Substitutions in a nanobody designed against Pseudomonas acetolactate synthase

A cysteine set among leucines on a helix marked the site addressed on acetolactate synthase from Pseudomonas. From this helix, the site extended over a loop and onto a strand.

The target sequence, possibly a single domain of the enzyme, was: MRYLIRAEIDADILCRLLNQFALQGHVPAEVESSRREDWLDIALRVNTLPRYRAEVIAQRMRGMVSVCSVDLHVQGAETVLSAT

The starting nanobody sequence was: EVQLVESGGGLVQPGGSLTLSCAASGSISSFTIVAWYRQAPGKKRELVAGIFSEGLTFYMDSVKGRFTISRDNAKNSVYLQMNSLRAEDTAVYYCAAWRQRGSRDFAYWGQGTLVTVSS

Computed backbone of the complex, before any changes:
């Protein structure tokens, strides 16, 4: 699963977004941030989070100050392999 | 309460290296993220890099490949290794330790350490 987030340019916003996963006991697998002229595009990949929890987190993010939009996308049939 | 103390700043030539340290008076493992920020004269503070308590790191594009963040739980410290320094890296660098309590996020901040990159 992948979060696509657009936010106002704010020094703290990325860490505040990442703390949402810590509350649920999870850490993103990948974190990407790109600065545009007027906003930040943030992409978070999450491998092991149940969809209903991912949707709860997305709704919390949408309620945060400086967050413009949050889109939650299921990436194709990608399989996460453990170290076996 | 947690106090954060940055050290390791100084004057360095372009292309040089510095290692910044962030020592905590309380347990650093109690924070979800420890991050480095910087503020250049006349500019807003910006995020540089961060590290999760579990060890995952992330970097802003301007420093990726040049800076490395790490942590040492035994020393209760987080480090920023800065290589290939450029004039635009000149700033006061701050360490911040982030946590969440209930629905609110907050961070503890250090006093900052000055890094000057000048020929």
């Amino acid at each position: 699963m992948r979060y696509l987030i657009r936010a106002e340019i704010d020094a703290d916003i990325l860490c505040r977004l990442l703390n949402q996963f810590a509350l649920q006991g999870h850490v993103p697998a990948e974190v990407e941030s790109s600065r545009r002229e007027d906003w930040l595009d943030i992409a978070l990949r999450v491998n092991t989070l149940p969809r209903y929890r991912a949707e709860v987190i997305a709704q919390r993010m949408r309620g945060m100050v400086s967050v413009c939009s949050v889109d939650l996308h299921v990436q194709g049939a990608e399989t996460v392999l453990s170290a076996t | 309460e947690v106090q954060l103390v940055e050290s390791g700043g100084g004057l360095v030539q372009p292309g040089g290296s510095l290692t910044l340290s962030c020592a905590a008076s309380g347990s650093i493992s109690s924070f979800t993220i420890v991050a480095w920020y910087r503020q250049a004269p006349g500019k807003k503070r910006e995020l540089v890099a961060g590290i999760f308590s579990e060890g995952l790191t992330f970097y802003m594009d301007s420093v990726k490949g040049r800076f490395t963040i790490s942590r040492d739980n035994a020393k209760n410290s987080v480090y920023l290794q800065m290589n290939s320094l450029r004039a635009e890296d000149t700033a006061v660098y701050y360490c911040a330790a982030w946590r969440q309590r209930g629905s609110r996020d907050f961070a503890y901040w250090g006093q900052g350490t000055l890094v000057t990159v000048s020929s």

Residues were numbered sequentially along each chain, without an antibody numbering scheme. All structures and effects on binding were computed, and none was measured.

In the starting model, binder I33, L47, F52 and F58 covered a hydrophobic patch formed by target L14, C15, L18, V27, P28 and V31. The binder's CDR3 loop followed the target helix through W98, Q100 and D105. Each step was applied to the running best, initially this starting design.

The first step substituted F to Y at position 106 in CDR3. Put simply, the variant was predicted to stick to the target less tightly. Binder F106 had no stable target contact, and the variant could not be placed reliably on the target, so contacts did not explain the loss. F106 was retained.

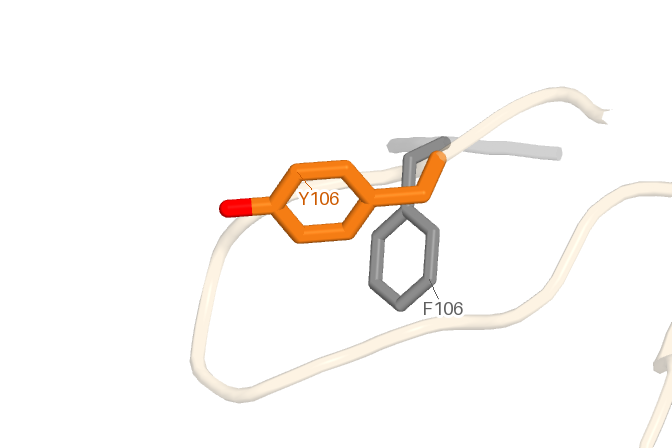
F to Y at binder position 106, with the old side chain gray and the new one orange; target residues, blue in close-ups, were too distant to be drawn. Each close-up shows one of several predicted models, with close polar atoms joined by dashes; the discussion ignores those that don't recur across predictions.

Against the target, E to N at position 54 in CDR2 made for an essentially unchanged binder in the prediction. Both side chains rested against target V27 in the loop, suggesting that the negative charge contributed little beside this nonpolar residue. The substitution was not adopted.

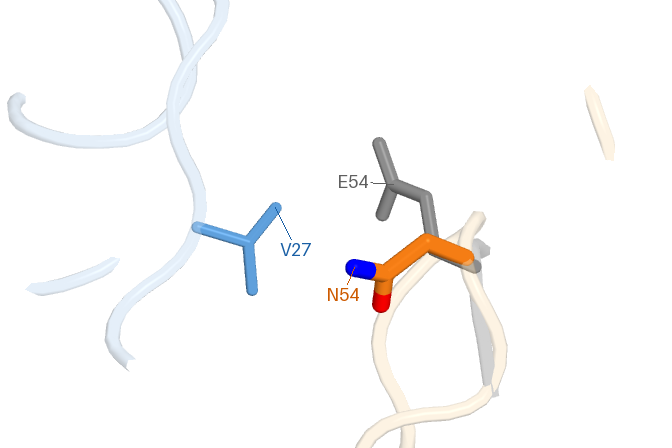
E to N at binder position 54, with target V27.

For Q to L at position 100 in CDR3, affinity was estimated to be close to that of the running best. Leucine lay against target L23 near the end of the helix, as glutamine had. Greater hydrophobicity brought no new contact, and Q100 stayed.

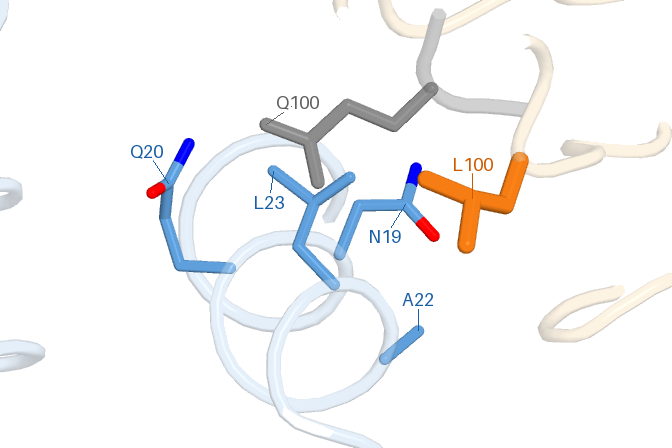
Q to L at binder position 100, with target N19, Q20, A22 and L23.

With the running best as the baseline, F to I at position 58 in CDR2 lowered predicted affinity. The phenylalanine ring had bridged target L14 and L18 on the helix and V31 on the strand. The variant gave no dependable model of the complex and was dropped; the shorter, branched isoleucine probably could not span that surface.

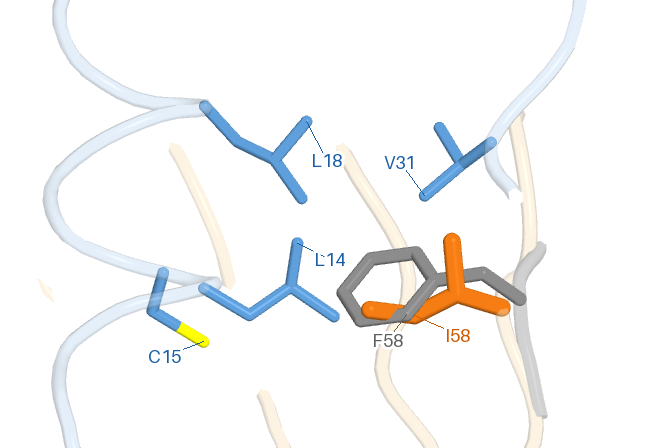
F to I at binder position 58, overlaid on the earlier design's pose, with target L14, C15, L18 and V31.

Modelled binding after E to Y at position 54 was weaker. Glutamate had leaned on target V27, whereas the tyrosine variant's placement was uncertain. A bulky ring may have been hard to accommodate beside the target loop, and E54 was kept.

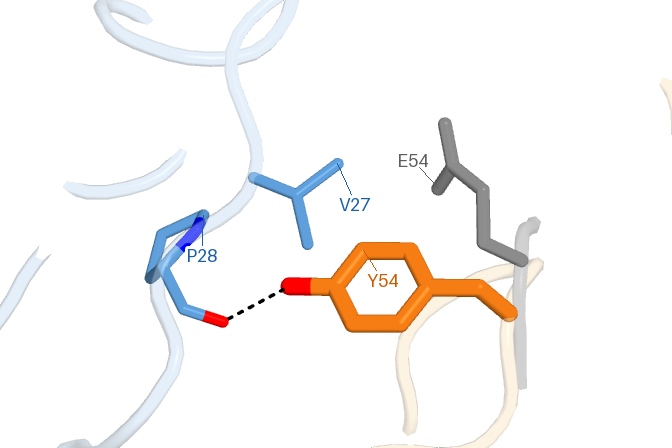
E to Y at binder position 54, with target V27 and P28.

When G to I at position 102 in CDR3 was made, binding was expected to be poorer. Glycine had only grazed target L23, and no reliable arrangement emerged with isoleucine. A side chain branched next to the backbone may have restricted the shape of CDR3. The starting design remained the running best.

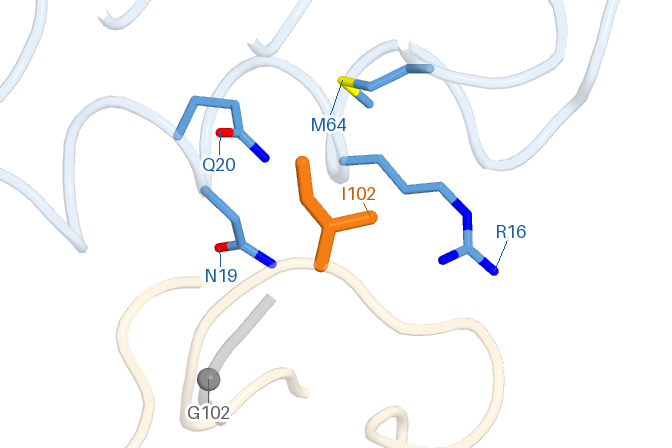
G to I at binder position 102, overlaid on the earlier design's pose, with target R16, N19, Q20 and M64.

The next step combined Q to V at position 100 with D to E at position 105. In short, the pair was predicted to make the binder stick more tightly. Binder V100 kept the contact with target L23 and added one with N19. Binder E105 lay against target R16 and N19, as aspartate had, but also formed a salt bridge and a backbone hydrogen bond with R16. Glutamate's extra methylene plausibly brought its charge within reach of the arginine, although this step did not separate the two contributions. Both substitutions were carried forward.

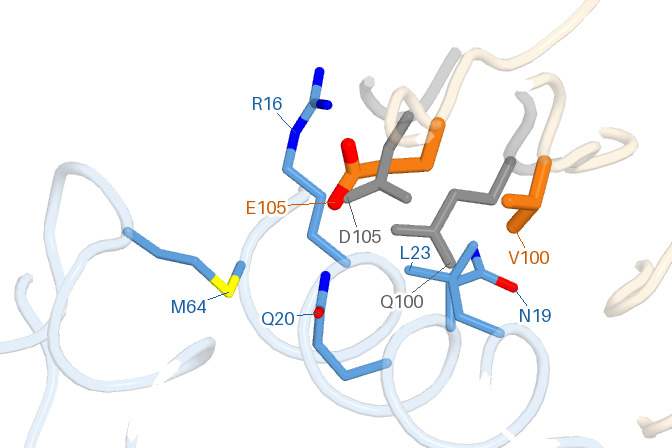
Q to V at binder position 100 and D to E at position 105, with target R16, N19, Q20, L23 and M64.

Applied to this new running best, E to N at position 54 made for a worse predicted binder. Glutamate still touched target V27, but the asparagine variant could not be positioned with confidence and was set aside. The contacts did not reveal why a previously neutral substitution had become unfavorable.

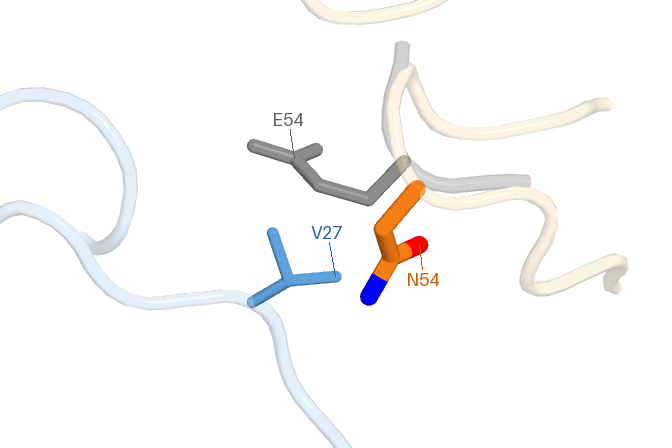
E to N at binder position 54, beside target V27.

The affinity of the variant with W to Y at position 98 in CDR3 was estimated to be lower than that of the running best. Tryptophan had covered target D12, C15 and R16 along the helix. The smaller ring may have supported this arrangement less well, but the variant's contacts could not be established. W98 stayed in the running best.

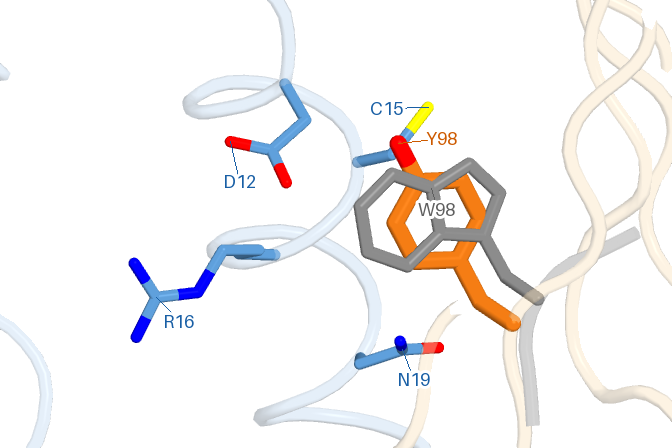
W to Y at binder position 98, with target D12, C15, R16 and N19.

Relative to the running best, E to D at position 54 together with F to T at position 58 sharply lowered computed affinity. Binder E54 had contacted target V27, and F58 had covered target L14, L18 and V31; the variant had no well-defined binding mode. Small, polar threonine was a poor chemical match for that patch, in line with the earlier isoleucine result, but aspartate may have shared the blame. Neither was kept.

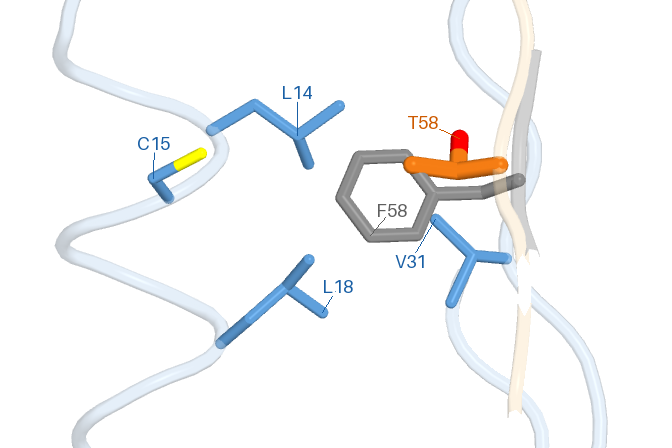
F to T at binder position 58, overlaid on the earlier design's pose, with target L14, C15, L18 and V31.

Predicted binding after V to Q at position 100 was far weaker. This reversion removed the valine that sat against target N19 and L23, and left the complex uncertain. Because binder E105 was still present, the glutamate evidently could not deliver the earlier gain alone. A compact nonpolar residue may have helped seat CDR3 on the helix, and V100 was retained.

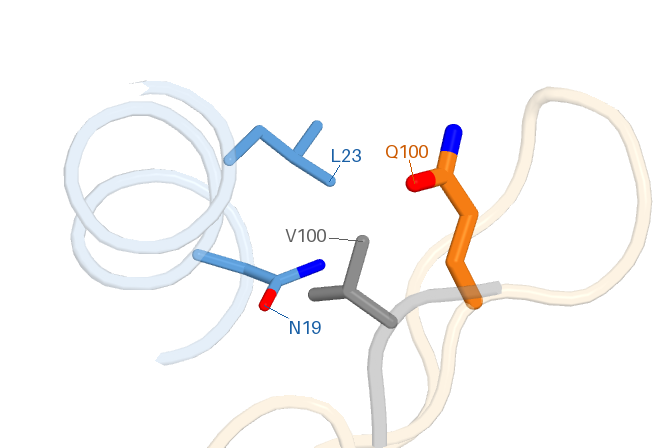
V to Q at binder position 100, with target N19 and L23.

With G to Q at position 102, binding was expected to be comparable. Glycine's marginal touch on target L23 gave way to a glutamine with no persistent target contact, and binder E105 lost its backbone hydrogen bond with target R16. The position thus appeared to tolerate a flexible side chain without benefiting from it. G102 stayed.

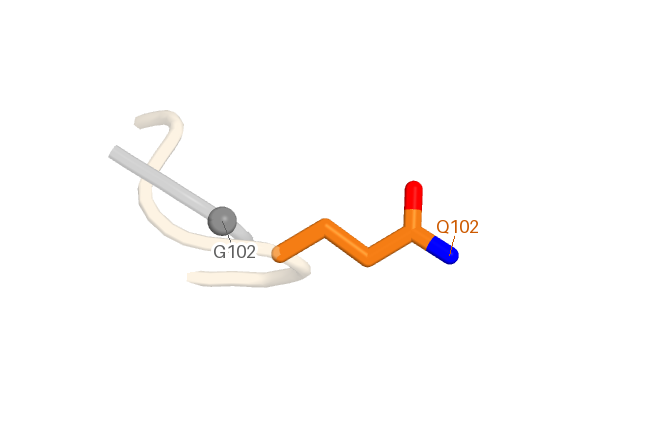
G to Q at binder position 102, with no target residue near enough to be drawn.

A to T at position 35 in CDR1 was then paired with E to D at position 105. Put simply, this binder was predicted to stick far less tightly. Binder A35 had only brushed target C15, while E105 had engaged target R16 and N19; the variant yielded no trustworthy placement. Threonine may have crowded the cysteine, or the shorter aspartate may have lost the salt bridge to the arginine. The two effects could not be separated, and both substitutions were discarded.

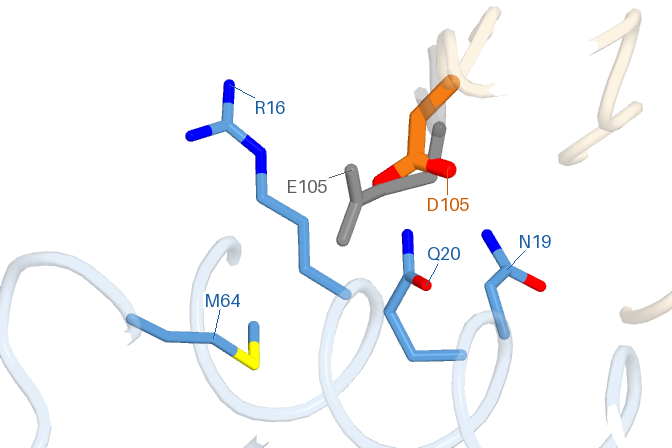
E to D at binder position 105, with target R16, N19, Q20 and M64.

Against the target, F to L at position 52 in CDR2 made for a better binder in the model. Phenylalanine had contacted target L18, V27 and P28, whereas leucine kept only P28. Binder L56 also lost its contact with target V27, and binder E105 its backbone hydrogen bond with target R16. These losses did not account for the gain, though a smaller hydrophobic residue may have fitted more easily between helix and loop. L52 entered the running best.

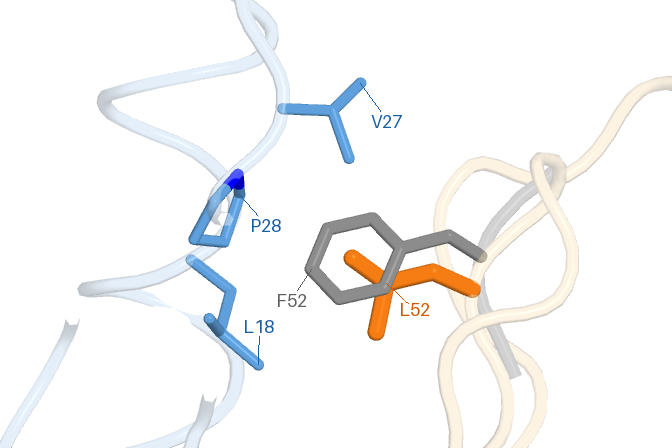
F to L at binder position 52, with target L18, V27 and P28.

On this background, the affinity of the variant with E to N at position 54 was estimated to be higher than that of the running best. Asparagine preserved the contact with target V27 and added a hydrogen bond to the backbone of target P28; its amide can donate to a carbonyl, which a carboxylate cannot. Binder L52, L56 and V100 gained contacts with target L18, V31 and A22, respectively. Binder L56 left target P28, and binder D61 lost a hydrogen bond to target S34. Since the same substitution had been neutral or harmful alongside binder F52, the smaller L52 probably enabled the new fit. N54 was carried forward.

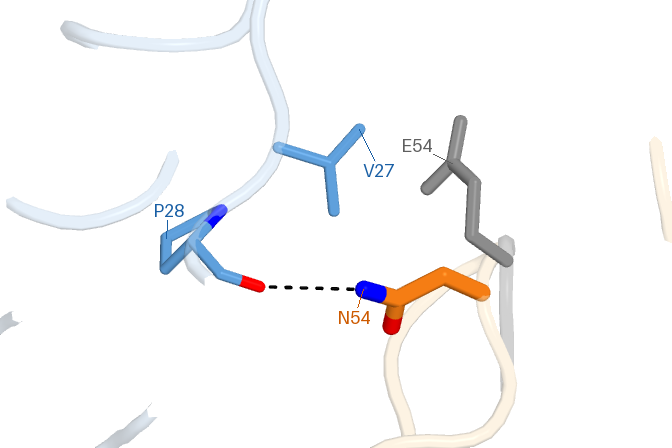
E to N at binder position 54, with target V27 and P28.

With the running best as the baseline, L to A at position 56 in CDR2 raised predicted affinity. Leucine had lain along target A29, E30 and V31, whereas alanine only skimmed target P28 and A29. Binder framework residue K64 gained a hydrogen bond to the backbone of target S33, while binder T32 lost its hydrogen bond to target N19 and binder L52 its contact with target P28. Removing bulk may have let the nanobody settle more favorably along the strand. A56 was adopted.

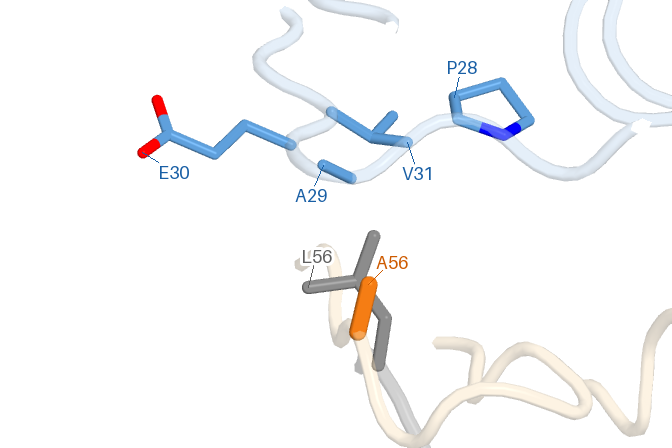
L to A at binder position 56, with target P28, A29, E30 and V31.

Computed binding after W to Y at position 98 together with F to Y at position 106 was stronger. Of tryptophan's contacts with target D12, C15 and R16, binder Y98 retained only C15, and position 106 still had no lasting target contact. Binder E105 gained a contact with target L23, while binder V100 lost one with target N19. Each substitution had been unfavorable alone in an earlier design, and the contacts did not explain the reversal. Either the pairing or the intervening changes could have been responsible. Both tyrosines were kept.

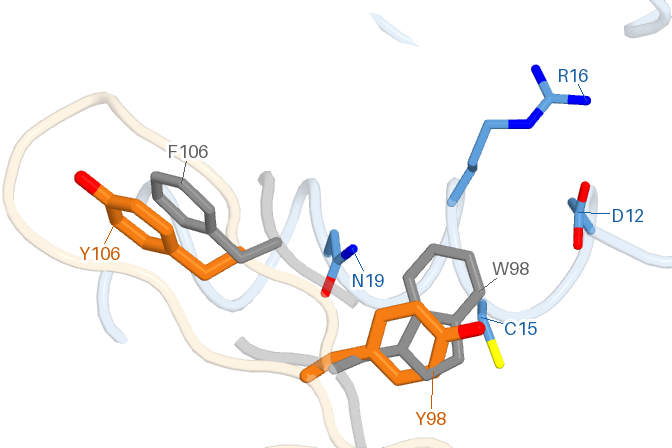
W to Y at binder position 98 and F to Y at position 106, with target D12, C15, R16 and N19.

When V to Y at position 100 was made, binding was expected to be poorer. Tyrosine kept valine's contacts with target A22 and L23, and also lay against and hydrogen-bonded to target N19. However, binder I33 lost its contact with target C15, and binder E105 lost its contact with target L23. The large ring apparently gained local interactions at the expense of the surrounding fit, and V100 was retained.

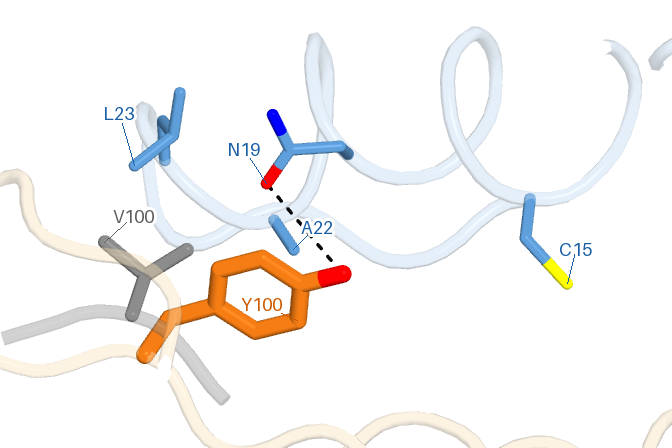
V to Y at binder position 100, with target C15, N19, A22 and L23.

The best design overall carried L52, N54, A56, Y98, V100, E105 and Y106. Its interface was modelled with confidence, and it was predicted to bind far better than the starting nanobody.

Its sequence was: EVQLVESGGGLVQPGGSLTLSCAASGSISSFTIVAWYRQAPGKKRELVAGILSNGATFYMDSVKGRFTISRDNAKNSVYLQMNSLRAEDTAVYYCAAYRVRGSREYAYWGQGTLVTVSS

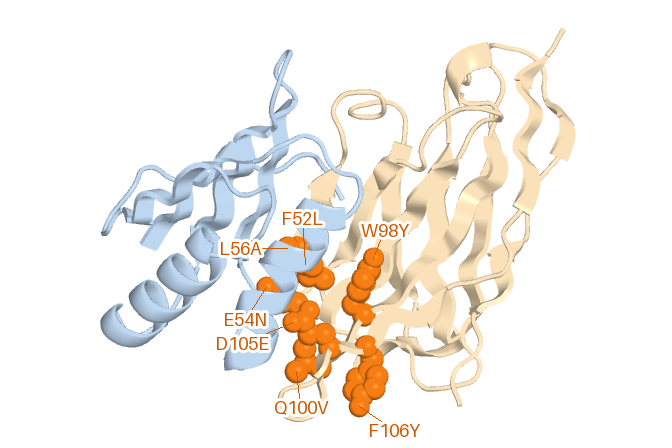
The whole final complex, with the target pale blue, the binder pale orange and the side chains that differ from the start as orange spheres.

Taken together, the predictions favored a binder that covered the target's hydrophobic patch. Binder F58 spanned target L14, L18 and V31, supported by binder I33 and L47, while binder I33 and Y98 met target C15. Beside the target loop, the favored CDR2 had a medium-sized hydrophobic residue at position 52, a small residue at 56 and, once L52 was present, an amide at 54 that could bond to the backbone of target P28. Along the helix, the predictions favored compact valine at binder position 100 against target A22 and L23, accompanied by glutamate at 105. In the final model that glutamate hydrogen-bonded to target N19 and touched L23, without its earlier salt bridge. Charged framework residues lined the edge, with binder R45 pairing with target D12, and binder D61 and K64 bonding to the backbone of the target strand.

The predictions disfavored giving up the aromatic ring at binder position 58, placing tyrosine at 54 or 100, placing isoleucine at 102, and restoring glutamine at 100 alongside E105. Tyrosines at 98 and 106 were favored only when introduced together after CDR2 had changed. Around the hydrophobic patch, side chains that suited their neighbors were generally a better guide to predicted binding than added bulk or additional contacts.